User: The target is an ABC transporter from Bacillaceae, possibly just one domain of it: MVEQKLLNIFENWEAELDQNEWYFRESFEELTEGLSAEEAFNAIPKICSVILKLNNSFLIGETIDFLHEIYNVADTTEIHSFLHEHLDEIQKHINQYSDDFGKNAFNGFKELIRLY

The starting design is a 93-residue minibinder: MLRREELREKILAFIRLAKRLVLAYVALLADEPSDPEEALDELYDFARGFGIDDEEFYEYYERAREVIRSRRADYEPFRAFVRYVLRKMRAEA

Backbone model:
């Protein structure tokens, strides 16, 4: 249910940020709380699916940052097969809709797990 | 005078950097490789580039830096620094 939880976090995000500049940090911490390394690794396809559904540059960047956090919880640099198989699609989507922050974040993510 | 959309983009960019500072410090306290001083200095430089350079700004920055150097598990100085800068940026509107 990570996908639906992310979409719920994003539903009213501008108002939430106006009230709490730490909204995304706290929301993402709550999502990762209690996840095992295996559960975090298995969530990767759903997170990628959220990226592909978003056309807002800020939210794409936040979701890429969340993908980083999920890989940290998974405690591995193993490339998930879904991510490898869909890399071109994900990259194309980021190139089209993301800003420089999100593009740089994704480049850093690819370097972290050696995704070429 | 900044356009409303441009100011909003700068505020959002600063908020992104603020999140990264806290994550870097959490990592440092967990003995993981990170550089929260560099993350704090990015926030400092961003605020300076926006035109924030008053004495109160420097005091908040120094308190946040002291937390990092003392390794205290105290996040309020980071929150205070970030809140101060955001208040100054929002006052530009």
């Amino acid at each position: 249910m990570v996908e639906q939880k992310l979409l719920n976090i994003f539903e009213n995000w501008e108002a939430e940020l106006d009230q709490n500049e730490w909204y995304f940090r706290e929301s993402f911490e709550e999502l990762t709380e209690g996840l095992s390394a295996e559960e975090a690794f298995n969530a990767i396809p759903k997170i990628c699916s959220v990226i592909l559904k978003l056309n807002n540059s800020f939210l794409i960047g936040e979701t890429i940052d969340f993908l980083h956090e999920i890989y940290n919880v998974a405690d591995t640099t193993e490339i998930h097969s879904f991510l490898h198989e869909h890399l071109d699609e994900i990259q194309k989507h980021i190139n089209q809709y993301s800003d420089d922050f999100g593009k740089n974040a994704f480049n850093g993510f690819k370097e972290l797990i050696r995704l070429y | 005078m900044l356009r409303r959309e441009e100011l909003r983009e700068k505020i959002l960019a600063f908020i992104r950097l603020a999140k990264r500072l806290v994550l870097a410090y959490v990592a440092l306290l967990a003995d993981e490789p990170s550089d929260p001083e560099e993350a704090l200095d990015e926030l400092y430089d961003f605020a300076r580039g926006f035109g924030i350079d008053d004495e109160e700004f420097y005091e908040y920055y120094e308190r946040a830096r002291e937390v990092i150097r003392s390794r205290r598990a105290d996040y309020e100085p980071f929150r205070a620094f970030v809140r101060y800068v955001l208040r100054k940026m929002r006052a530009e509107a």

How does it sit?

Reply: The structures and outcomes here are likely but unverified predictions from a model, not measurements. Binder helix 1 lays Leu12 and Arg16 against target Phe58, and Arg16 and Arg20 against target Phe101. Its Lys19 forms salt bridges with target Glu62 and Asp65. Binder helices 1 and 4 together flank the target loop carrying Glu21 and Trp22.

User: The first round is A13Y+R79K. Binder Ala13, in helix 1, has no steady contact; Arg79, in helix 4, rests on target Trp22 near Arg25. How would you characterise the outcome?

Reply: Improved binding is predicted, so both swaps stay. Tyr13 reaches target Phe101, while Lys79 keeps Trp22 without the close like-charge encounter with Arg25. Either added aromatic packing or reduced repulsion could explain it.

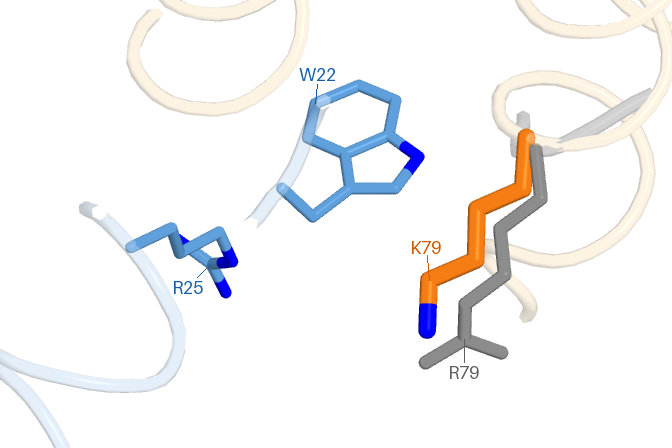
R79K near target Trp22 and Arg25, with the old side chain gray, the new one orange and target residues blue. Dashes in these pictures mark polar contacts in a single prediction; a bond that most other predictions lack is treated as absent in the text.

User: In helix 4, Leu86 touches target Glu21, and Arg90 hydrogen-bonds to the backbone of target Asp18. After L86Y+R90D, is binding more or less avid?

Reply: Much less avid, the model suggests. Tyr86 touches target Asp18 and Glu21, but Asp90 puts a negative charge beside Asp18, probably causing repulsion. Two helix 1 contacts also disappear.

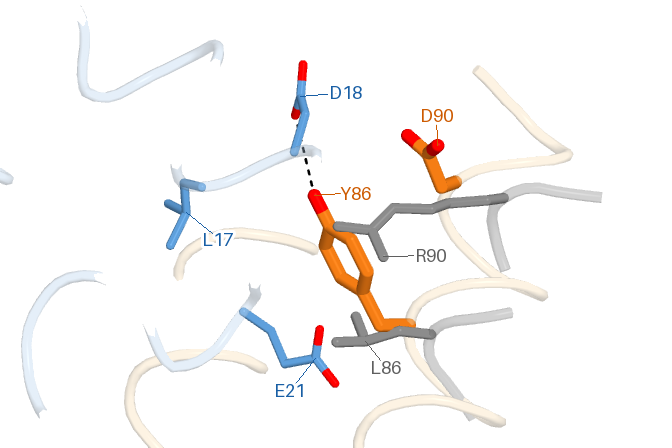
L86Y+R90D with target Leu17, Asp18 and Glu21.

User: Binder Arg16 lies against target Phe58 and Phe101 and pairs with Asp99; Arg20 also touches Phe101. Would you expect R16Q+R20Q to loosen the hold?

Reply: No, it is predicted to tighten, and both swaps carry forward. The glutamines keep the aromatic contacts, and binder Leu17 joins in on Phe101. Smaller, neutral side chains may let the helix settle there, making up for the lost salt bridge.

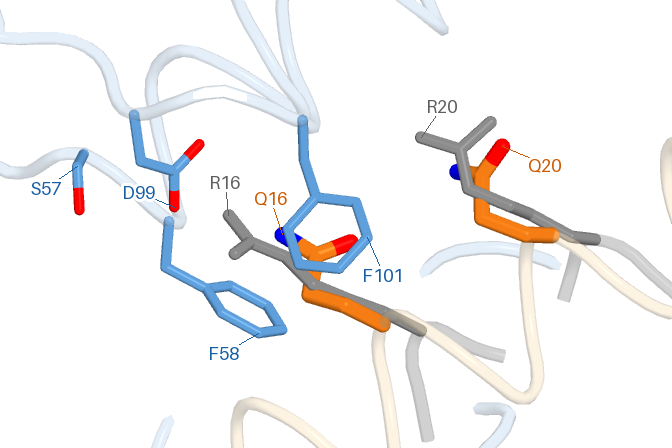
R16Q+R20Q with target Ser57, Phe58, Asp99 and Phe101.

User: Binder Tyr13 rests on target Phe101, and Leu23 only grazes target Arg25. Should Y13H+L23A bind worse than the best design so far?

Reply: Yes, it should bind worse. His13 still meets Phe101, and Ala23 has no steady contact. The smaller, more polar ring may pack less well, though trimming Leu23 could also matter.

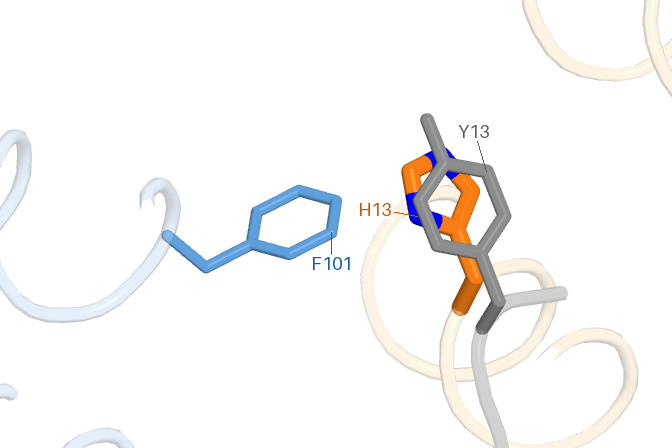
Y13H beside target Phe101.

User: Binder Leu12 sits against target Trp13 and Phe58, while Val26 brushes target Arg25. Would L12E+V26L be preferred for engaging the target?

Reply: No, the best design so far is predicted to bind far better. The variant has no reliable placement. Burying a charge against aromatic rings is a plausible cause, although Leu26 may contribute.

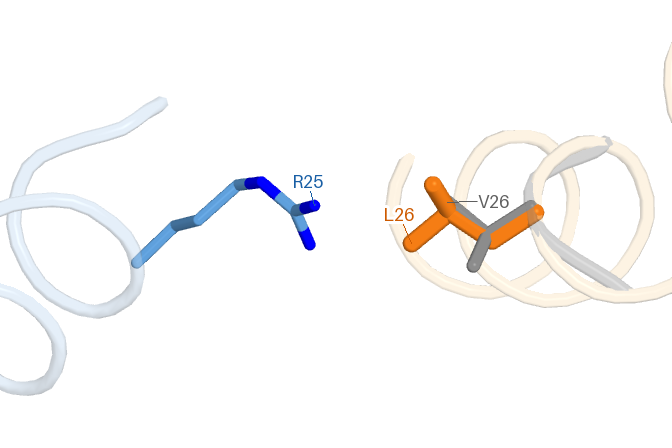
V26L near target Arg25, overlaid on the earlier design's pose.

User: Binder Leu17 touches target Phe101, and Lys19 pairs with target Glu62 and Asp65. Characterise the outcome of L17Q+K19Q.

Reply: Predicted binding is severely impaired, and the model cannot place the binder with confidence. Losing both a hydrophobic side chain and the charge facing two acids probably removes too much support.

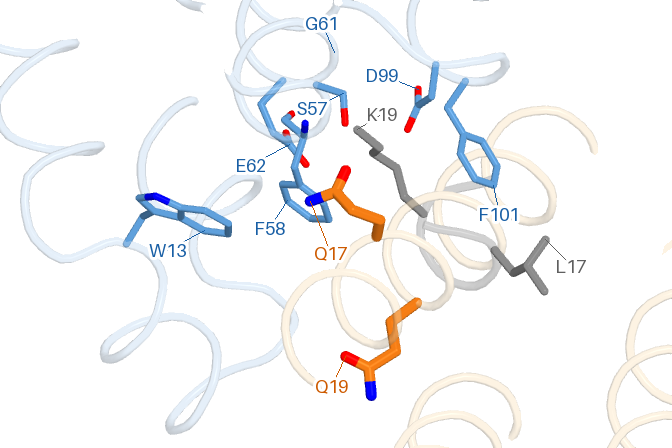
L17Q+K19Q overlaid on the earlier pose, near target Phe58, Glu62 and Phe101.

User: In helix 1, Arg8 forms a salt bridge with target Glu14, and Gln16 spans target Phe58 and Phe101. Is binding more or less avid after R8N+Q16S?

Reply: Far less avid, by prediction. Asn8 has no steady partner, Ser16 reaches only Phe101, and binder Leu17 leaves that ring. Both replacements may simply be too short.

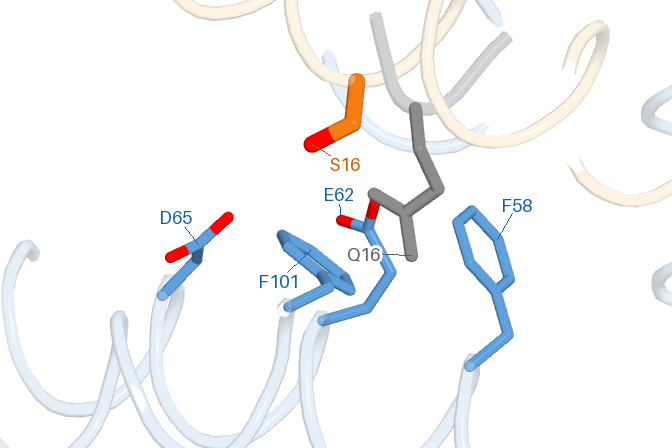
Q16S with target Phe58, Glu62, Asp65 and Phe101.

User: Take Q16V+A18V. Binder Gln16 contacts those two phenylalanines, and binder Ala18 lies against target Trp22. Would this loosen the hold?

Reply: Yes, the modelled hold loosens greatly. Both valines keep the same partners, but binder Ile15 loses target Glu21. Branching close to the backbone may fit poorly here, and valine suits helices less well.

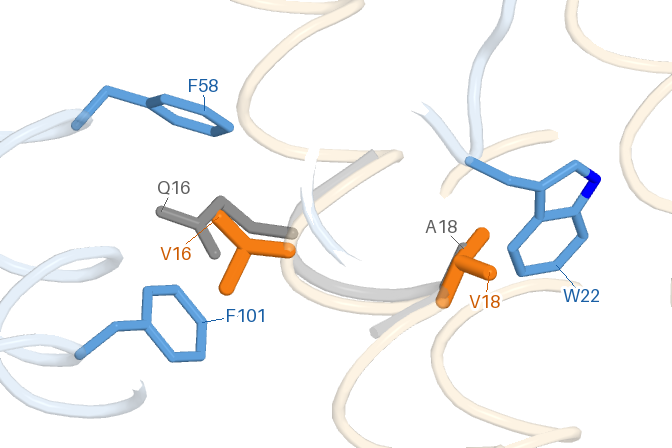
Q16V+A18V with target Trp22, Phe58 and Phe101.

User: Neither binder Met1, in the terminal loop, nor Arg87, in helix 4, steadily touches the target. Should M1S+R87E bind worse than the best design so far?

Reply: No, it should bind better, and both swaps are kept. Neither new residue makes steady contact, but binder Arg83 gains a salt bridge to target Glu21, and Lys19 packs against target Glu62. Any effect seems indirect; the contacts do not establish its cause.

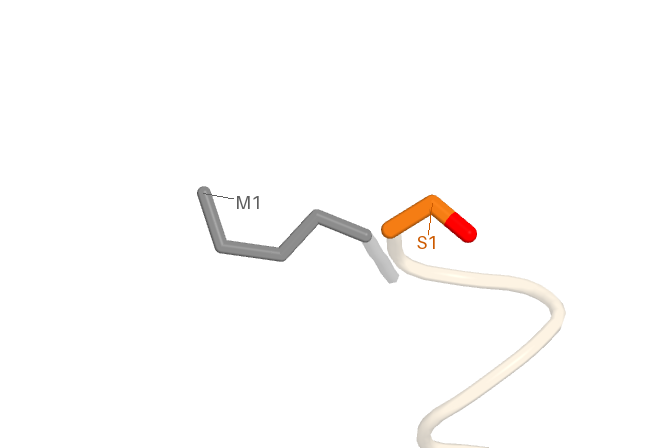
M1S, with no target residue close enough to show.

User: Binder Ile15 lies against target Leu17 and Glu21, and Gln20 against target Phe101. Would I15P+Q20P be preferred?

Reply: No, the best design so far is strongly favored in the predictions. No dependable pose emerges. Proline cannot donate a backbone hydrogen bond, so two of them probably distort helix 1.

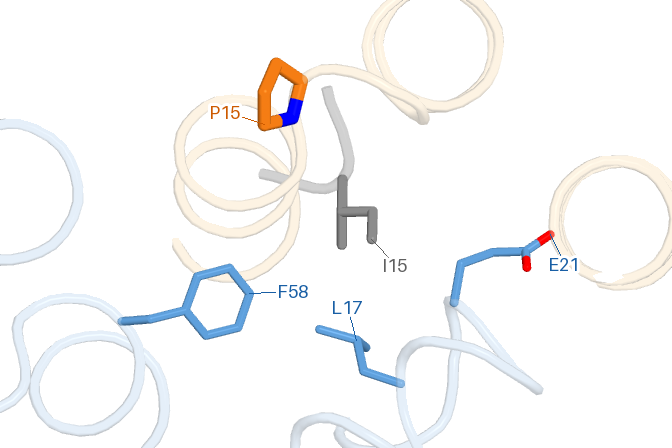
I15P overlaid on the earlier pose, with target Leu17, Glu21 and Phe58.

User: I15V+R90V alters the same isoleucine, along with binder Arg90, now salt-bridged to target Asp18. How would you characterise the result?

Reply: Computed binding is badly impaired, and the binder's position becomes uncertain. Val15 is one carbon shorter and Val90 cannot pair with an acid, so lost packing, lost charge or both may be responsible.

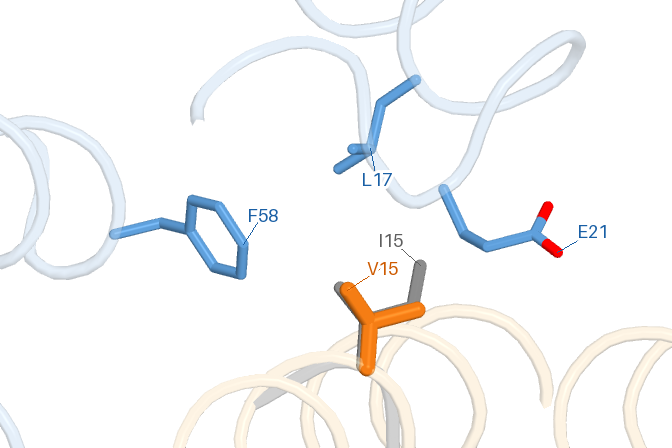
I15V overlaid on the earlier pose, with target Leu17, Glu21 and Phe58.

User: Binder Gln16 touches target Phe58 and shares Phe101 with Gln20. After Q16R+Q20H, is binding more or less avid?

Reply: Much less avid, it is predicted. Arg16 gains a salt bridge to target Glu62 and a hydrogen bond to the Phe58 backbone, and His20 hydrogen-bonds to target Asp65. Yet binder Leu17 loses Phe101, and Lys19 and Arg83 lose some packing. The new polar bonds may come at the expense of fit.

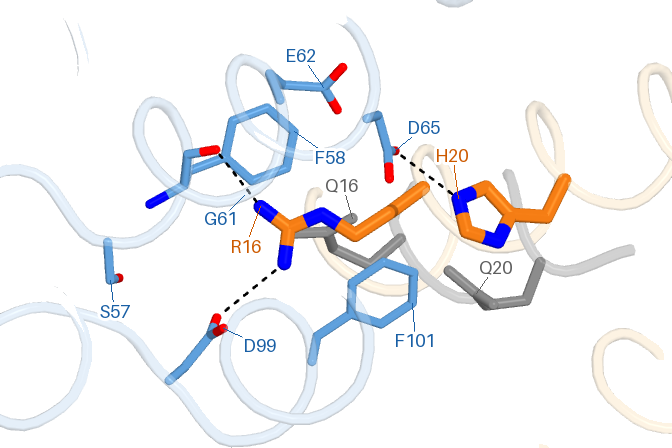
Q16R+Q20H with target Phe58, Glu62, Asp65 and Phe101 among the neighbors.

User: Binder Leu12 rests on target Phe58, and Lys19 bridges target Glu62 and Asp65. Would you expect L12I+K19Q to loosen the hold?

Reply: Yes, a large loosening is predicted. Ile12 touches target Trp13 and Phe58. Gln19 meets target Arg25 and hydrogen-bonds to Glu62, but both salt bridges are gone. Both variants with K19Q fare poorly, suggesting the charge matters, though neither isolates it.

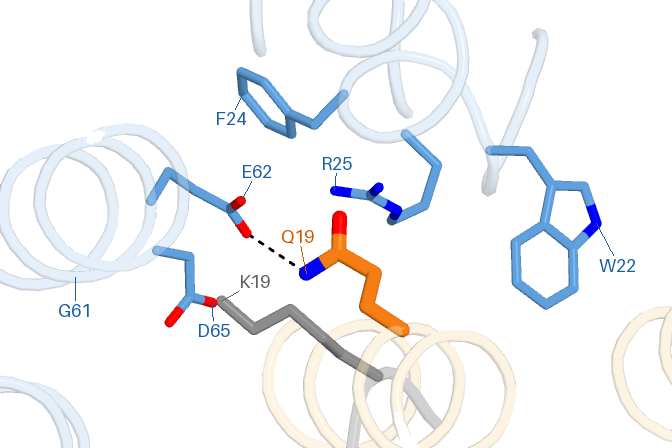
K19Q near target Arg25, Glu62 and Asp65.

User: Binder Leu12 and Gln16 both contact target Phe58, with Gln16 also on Phe101. Should L12V+Q16M bind worse than the best design so far?

Reply: Yes, it should bind far worse. Both keep their partners and Val12 adds target Trp13, but binder Val22 loses target Arg25, and Arg83 no longer packs against target Glu21. A shifted fit is possible, though the contacts explain little.

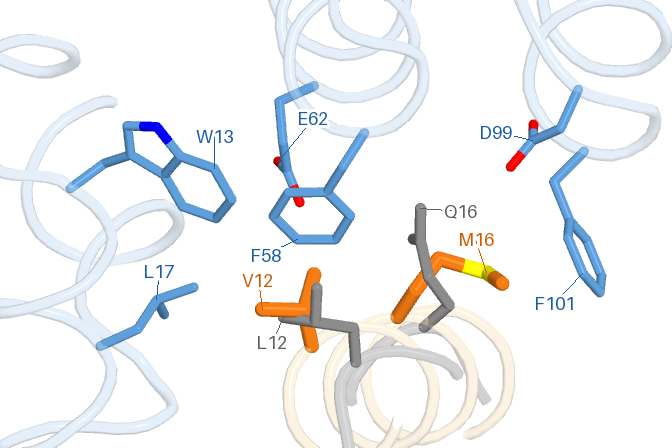
L12V+Q16M near target Trp13, Phe58 and Phe101.

User: Would Q16L+Q20M, replacing the binder glutamines at target Phe58 and Phe101, be preferred?

Reply: No, the best design so far is expected to bind much better. The model finds no convincing pose. These rings have acidic neighbors, so glutamine's polar tip may suit the area better than a purely hydrophobic side chain.

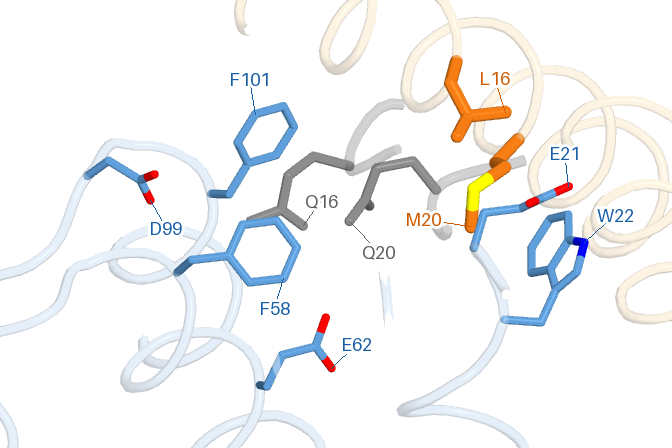
Q16L+Q20M overlaid on the earlier pose, near target Phe58, Glu62, Asp99 and Phe101.

User: Binder Ile15 contacts target Leu17 and Glu21, and binder Val22 contacts target Trp22 and Arg25. Characterise the outcome of I15H+V22S.

Reply: Predicted binding is sharply impaired. His15 keeps its partners and adds target Phe58, but Ser22 only skims Arg25, and both it and binder Ala18 lose target Trp22. Uncovering that tryptophan is a likely cost.

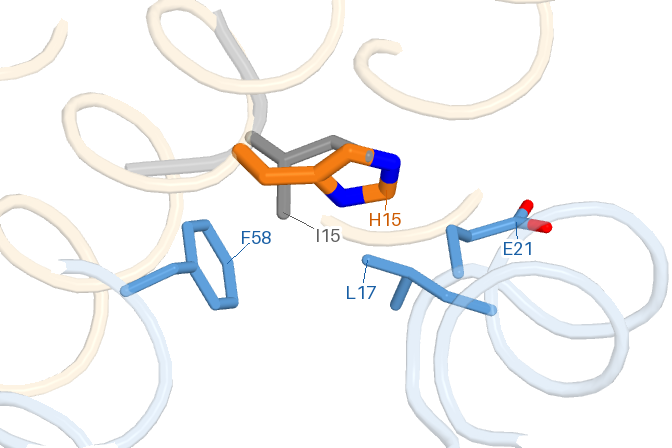
I15H with target Leu17, Glu21 and Phe58.

User: Which design comes out best overall?

Reply: The one carrying M1S+A13Y+R16Q+R20Q+R79K+R87E, predicted to bind far better than the start, with a confidently modelled interface: SLRREELREKILYFIQLAKQLVLAYVALLADEPSDPEEALDELYDFARGFGIDDEEFYEYYERAREVIRSRRADYEPFKAFVRYVLEKMRAEA

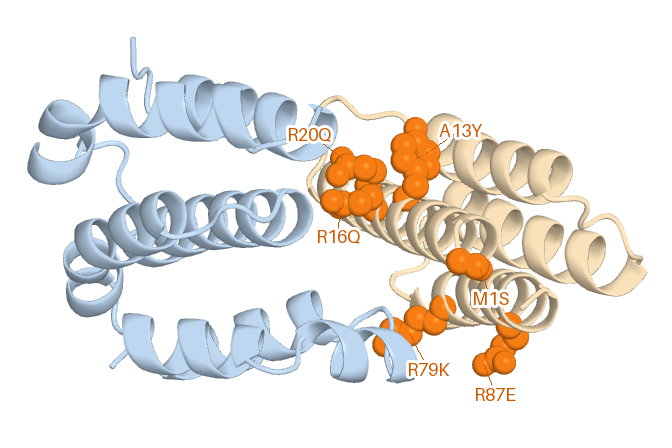
The final complex, with the target pale blue, the binder pale orange and side chains that differ from the start as orange spheres.

User: What does this target want from a binder?

Reply: The predictions favor covering its aromatic residues. Target Phe58 and Phe101 suit binder Leu12, Tyr13 and Leu17, with neutral, polar glutamines at 16 and 20. Target Trp22 takes binder Ala18, Val22, Lys79 and Val82, while binder Ile15 and Leu86 pack around target Glu21.

They also favor positive charges facing its acids: binder Lys19 at Glu62 and Asp65, Arg83 at Glu21, and Arg90 at Asp18. They disfavor acids at binder positions 12 and 90, prolines in helix 1, smaller side chains at 15 and 22, and replacing Gln16. Since every round pairs two swaps, these individual preferences remain inferences.